Interviewer: The target is an acyltransferase from Coriobacteriia, possibly a single domain of it.

Target sequence: MQQADLAAIGSQGYKRLAKMPLKLLLVALNKLSNKTYKRLYPCYLAWLGVNISRQFSEYGDPWISPECRFDAAGYNLITLGDGVTISYGTSILVHDYSIDKALFSRRGEHGKFLKPVSIGRNCFIGANSMILPGTTIGNDCIIGGGSIVKGDFPDGSIICGNPARIVGDIDEFLARHEQKEDIVYERS

Starting minibinder: MDKKIDELIDELYKDLSEEQKEGAKELAKMAYKLARKDAGDTYSPEQLEKFFEDLFKKMRELNN

The two are predicted to dock like this:
Amino acid sequence: MQQADLAAIGSQGYKRLAKMPLKLLLVALNKLSNKTYKRLYPCYLAWLGVNISRQFSEYGDPWISPECRFDAAGYNLITLGDGVTISYGTSILVHDYSIDKALFSRRGEHGKFLKPVSIGRNCFIGANSMILPGTTIGNDCIIGGGSIVKGDFPDGSIICGNPARIVGDIDEFLARHEQKEDIVYERS
Amino acid sequence: MDKKIDELIDELYKDLSEEQKEGAKELAKMAYKLARKDAGDTYSPEQLEKFFEDLFKKMRELNN
């Protein structure tokens, strides 16, 4: 086993433990002020190494559930656009060891996939979804809850399922619900 | 409170780089500052101070 592999394992474990108390601070703050939480949680993710804007944008403050899981194997491989909403229980993954089994059995070798994930601005990701390594989601996309998402999705896609597929576009989605008159409008 | 936050972060994250510790300190100080600003009518200064002191205790417990 190479020295670099041992150091990487140790470093990864230490980072998880060392950074947990700061997350507790932010989660407790959400009970005190949702506004403060929404502004600071992106800063926490950036501190972990996630590529995320810490500045307010025209798309409003992001809402990222503290119950989301971001793959510590490569925080810097994750890019989140402005104004995203990521609902509870969703996982963003950048590594996958499935190939290790094939490599070992057929070549006597070991390895993994390590691929970036990019999510555009103004996206909504429903609860309990998985975004798999190498996925690119454009701007203004909506991912239904419980989706397993892999691949490249253009701007304005409505995406659902396991495996997730494009099931519509955001313009058609908006028009349908305007017609149904089932929107509860809020002041901003 | 800034001094308390500095001491807390130095204790919790003693093995991180100075750059990483500084980032954590700035985040925690901003959290307190914004919480004070937002607490206005809901919490007294004393209630907010106790909330943060209790929270710092929990953060230390989580770290052991």

Designer: All structures and effects on binding discussed here are computed predictions, not measurements.

Interviewer: The first design carries p.Gly23Val in the binder's helix 2, where glycine only grazes the target's Trp47. What happens?

Designer: The predicted effect is negative, and the binder has no reliable placement. A branched side chain may not fit so close to the tryptophan. The starting design remains the parent.

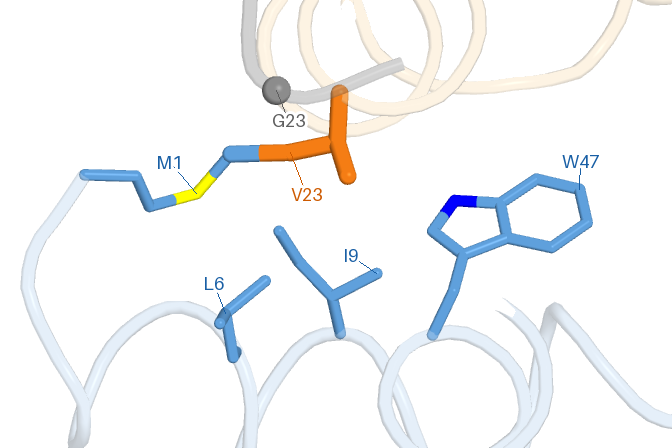
The substitution p.Gly23Val near target Trp47, with the old side chain in gray, the new one in orange and target residues in blue. Each close-up shows one of several predicted models, with close polar atoms joined by dashes; the text counts only contacts that most of the models share.

Interviewer: Next, helix 3 takes p.Phe52Trp, p.Leu55Val and p.Met59Trp together. On the target, Phe52 touches Leu25 and Leu29; Leu55 touches Leu24, Leu25 and Ala28; and Met59 touches Pro21 and Leu25.

Designer: Predicted affinity decreases, and the binding position is uncertain. The tryptophans could crowd this hydrophobic surface, but the three effects cannot be separated.

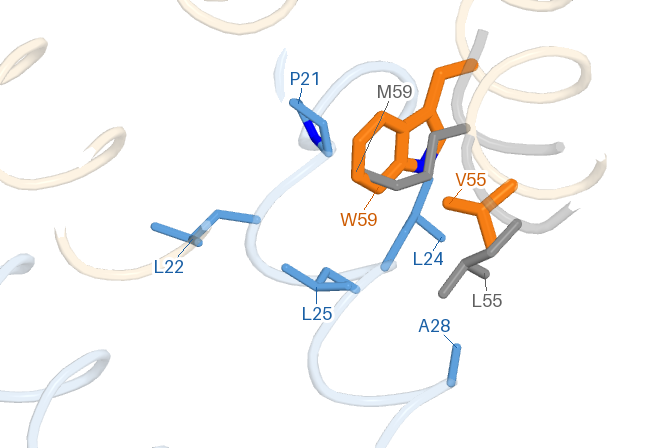
The substitutions p.Met59Trp and p.Leu55Val with target Pro21, Leu22, Leu24, Leu25 and Ala28.

Interviewer: What about p.Asp38Thr in helix 2? The aspartate hydrogen-bonds to target Ser33 and Thr36 and rests against Ser33.

Designer: The modelled interface is essentially unchanged. Threonine keeps both hydrogen bonds, so a neutral polar group seems sufficient in this parent. Asp38 stays.

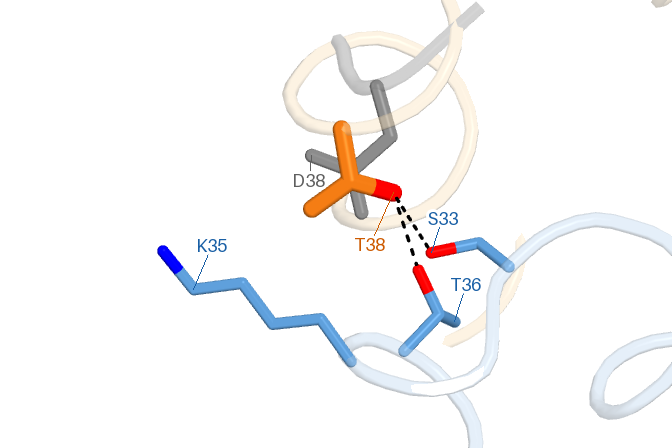
The substitution p.Asp38Thr with target Ser33, Lys35 and Thr36.

Interviewer: In the same helix, Gln20 hydrogen-bonds through its backbone to target Trp47. How does p.Gln20Lys fare?

Designer: Predicted affinity increases, making this the new parent. Lysine keeps that bond, adds one to the backbone of Trp47 and lies against the residue, which its long chain and terminal amine suit.

Farther off, binder Asp38 trades its hydrogen bond to target Ser33 for a salt bridge with Arg39 and contact with Lys35. Binder Lys37 nears the like-charged Arg39, and binder Leu62 leaves target Leu24. The benefit may therefore not be purely local.

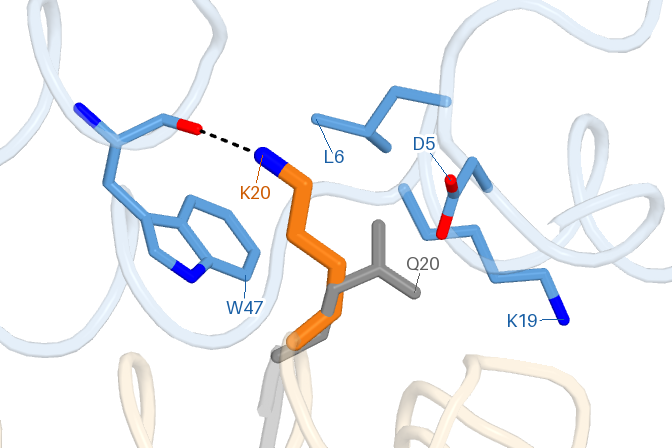
The substitution p.Gln20Lys with target Asp5, Leu6, Lys19 and Trp47.

Interviewer: Leu34, also in helix 2, now sits against target Arg39 and Leu40. What does p.Leu34Ile do?

Designer: The modelled interface deteriorates. Isoleucine keeps Leu40 but touches Thr36 instead of Arg39, and binder Leu48 loses target Leu32. Binder Lys37 moves away from Arg39, without rescuing the design. Leucine's shape seems to fit better than a chain branched beside the backbone.

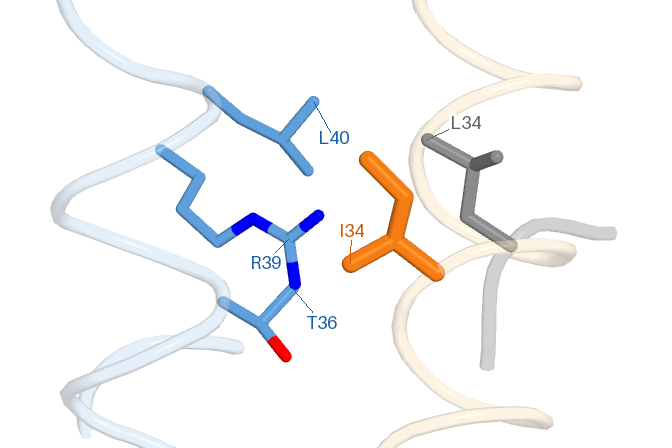
The substitution p.Leu34Ile with target Thr36, Arg39 and Leu40.

Interviewer: And p.Ala28Val? This helix 2 alanine scarcely reaches target Leu22 and Leu25.

Designer: Predicted affinity holds about steady. Valine settles against Leu25, so there appears to be room for it, but little gain. The parent is unchanged.

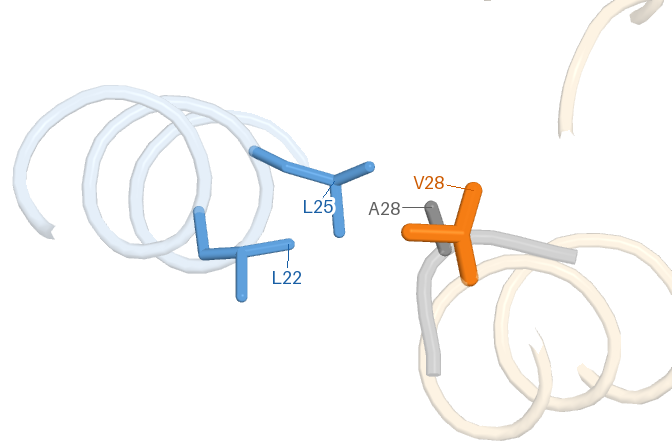
The substitution p.Ala28Val with target Leu22 and Leu25.

Interviewer: In helix 1 comes p.Tyr13Leu. The tyrosine contacts target Pro21, Leu22 and Trp47 and hydrogen-bonds to the backbone of Leu22.

Designer: The predicted effect is strongly negative, with no dependable bound arrangement. Leucine lacks both the ring and the hydroxyl, which together probably anchor the binder here.

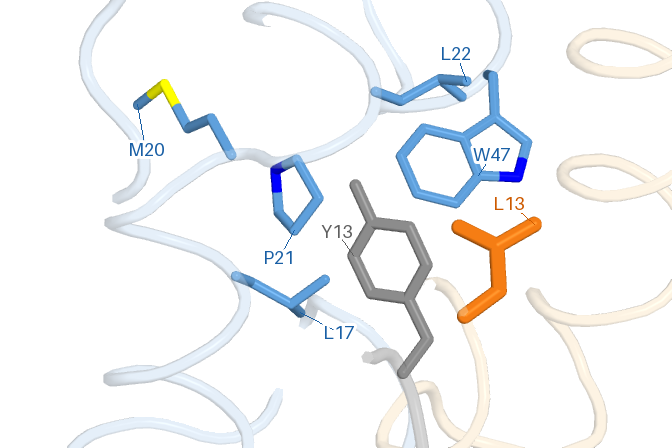
The substitution p.Tyr13Leu, overlaid on the parent's pose, with target Leu17, Met20, Pro21, Leu22 and Trp47.

Interviewer: Back at binder Gly23, which just brushes target Trp47, what comes of p.Gly23Leu?

Designer: Predicted affinity decreases sharply, although leucine does contact Trp47. Together with the valine result, this suggests that bulk here hinders the close approach of helix 2.

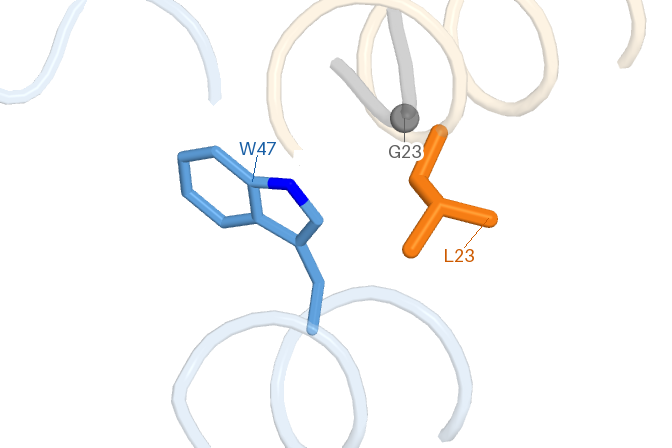
The substitution p.Gly23Leu with target Trp47.

Interviewer: The next design combines p.Leu16Phe, p.Ala28Val and p.Thr42Lys. Leu16, in a loop, touches target Trp47. In helix 2, Ala28 grazes target Leu22 and Leu25, and Thr42 has no lasting contact.

Designer: The modelled interface improves, and all three substitutions pass into the new parent. Phe16 reaches target Tyr14 and Ala18 as well as Trp47, Val28 meets Leu25, and Lys42 still has no stable partner. Binder Leu62 also regains target Leu24. A broad ring among aromatic neighbors is a plausible explanation, especially as Val28 alone changes little, but no design isolates Phe16.

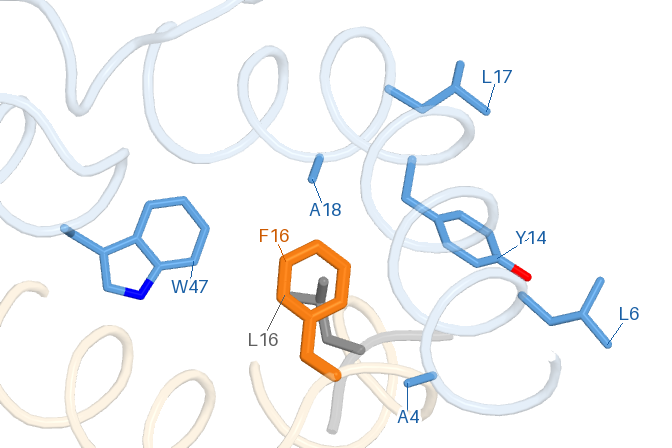
The substitution p.Leu16Phe with target Ala4, Leu6, Tyr14, Leu17, Ala18 and Trp47.

Interviewer: Now take p.Asp15His, p.Leu34Met and p.Phe52Thr. The loop residue Asp15 touches target Tyr14, Leu34 touches Arg39 and Leu40, and Phe52 touches Leu29.

Designer: The modelled interface deteriorates markedly. His15 and Thr52 make no persistent contact, while Met34 keeps leucine's partners and adds target Thr36. Among other shifts, binder Leu48 loses target Leu32. Uncovering Leu29 could be costly, though no single substitution can be blamed.

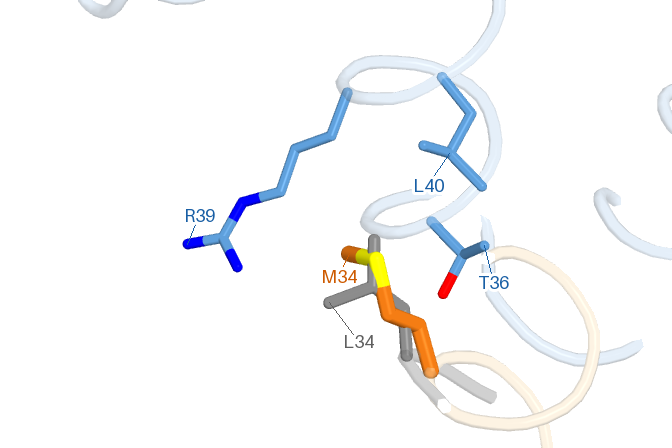
The substitution p.Leu34Met with target Thr36, Arg39 and Leu40.

Interviewer: What about p.Phe52Lys alone, replacing the helix 3 ring that lies on target Leu29?

Designer: There is a large decrease in predicted affinity. Lysine finds no steady partner. Binder Tyr13 and Leu27 also lose their packing with target Leu22 and Cys43, respectively, despite some new contacts elsewhere. As with threonine, a polar side chain seems a poor replacement on this hydrophobic patch.

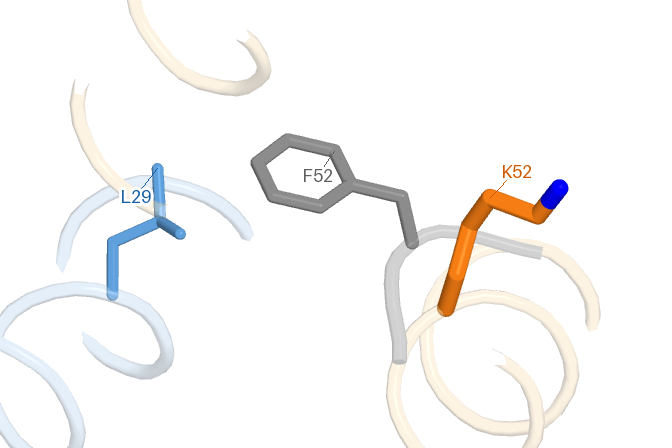
The substitution p.Phe52Lys with target Leu29.

Interviewer: Then comes p.Leu55Val by itself, where the helix 3 leucine spans target Leu24, Leu25 and Ala28.

Designer: The predicted effect is positive, and this becomes the parent. Valine contacts only Leu25, but binder Phe52 now reaches that leucine too. The shorter side chain may let the helix seat better. This also casts suspicion on the tryptophans in the earlier combination, although that design has a different parent.

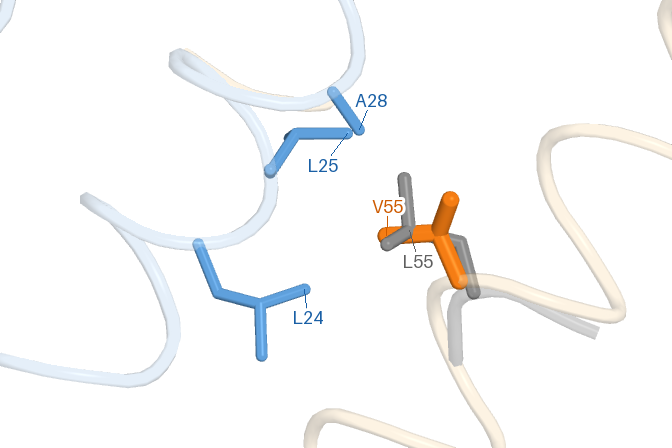
The substitution p.Leu55Val with target Leu24, Leu25 and Ala28.

Interviewer: Ala31 in helix 2 lightly touches target Leu25, Leu29, Thr36 and Leu40. How does p.Ala31Ser compare?

Designer: The predicted effect is neutral. Serine makes the same faint contacts, probably because it is similar in size. The parent keeps alanine.

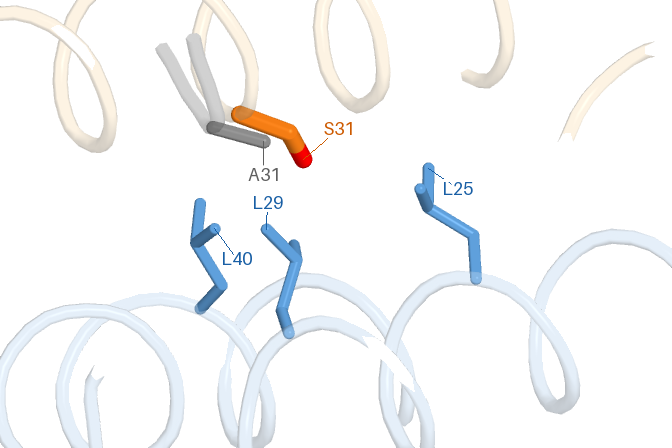
The substitution p.Ala31Ser with target Leu25, Leu29 and Leu40.

Interviewer: And p.Ala24Gln, where the helix 2 alanine rests on target Trp47?

Designer: Predicted affinity decreases steeply. Glutamine touches target Leu22 as well as Trp47, but binder Tyr13 loses its packing with both and its hydrogen bond to the Leu22 backbone. The longer side chain appears to displace the tyrosine, and new contacts farther along helix 2 do not compensate.

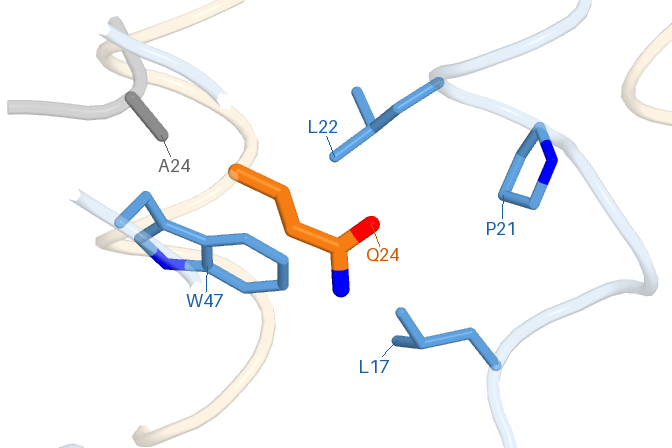
The substitution p.Ala24Gln with target Leu17, Pro21, Leu22 and Trp47.

Interviewer: What does p.Val28Leu do in that helix, with valine currently against target Leu25?

Designer: The modelled interface deteriorates, so valine stays. Leucine touches both Leu22 and Leu25, and the contacts alone do not explain the result. Since alanine and valine perform alike, leucine may simply be too large.

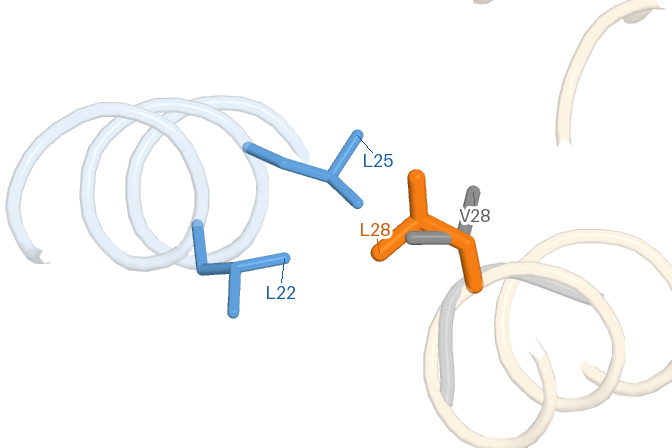
The substitution p.Val28Leu with target Leu22 and Leu25.

Interviewer: Which design comes out best overall?

Designer: The one carrying p.Leu16Phe, p.Gln20Lys, p.Ala28Val, p.Thr42Lys and p.Leu55Val. Its predicted affinity is far higher than that of the starting design, and its interface is modelled with confidence.

Final sequence: MDKKIDELIDELYKDFSEEKKEGAKELVKMAYKLARKDAGDKYSPEQLEKFFEDVFKKMRELNN

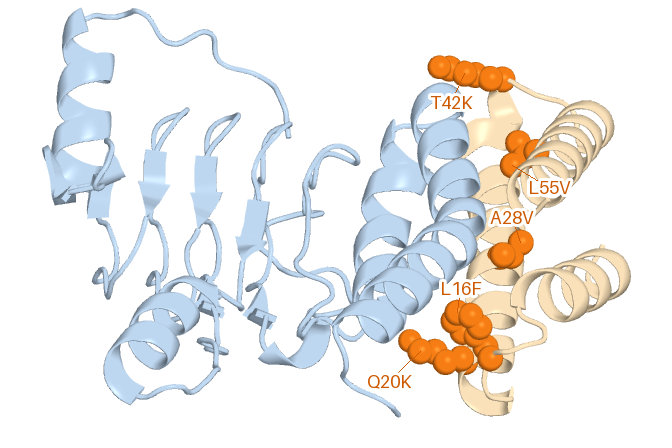
The whole final complex, with the target in pale blue, the binder in pale orange and side chains that differ from the start as orange spheres.

Interviewer: What does this target want from a binder?

Designer: The predictions favor a close fit to a mostly hydrophobic, helical surface. Around target Ala18, Leu22 and Trp47, they favor binder Tyr13, with its ring and its hydrogen bonds to the target backbone, and Lys20, which both packs and hydrogen-bonds. Phe16 fits here too, though its own contribution is uncertain. Small residues beside Trp47, Gly23 and Ala24, seem to make this arrangement possible.

Over target Leu25 and Leu29, they favor the aromatic Phe52, a compact valine at binder position 55, and alanine or valine at 28. Alanine and serine both serve at 31. Binder Leu27, Phe51, Met59 and Leu62 extend the hydrophobic contact, though none is tested alone.

Toward target Thr36, Arg39 and Leu40, leucine is preferred to isoleucine at binder position 34. Position 38 suits a hydrogen-bonding side chain, with aspartate also forming a salt bridge to Arg39.

The predictions argue against bulk at binder positions 23 and 24, leucine at 13 or 28, and a polar residue at 52. An added contact is of little use when it disturbs the packing around it.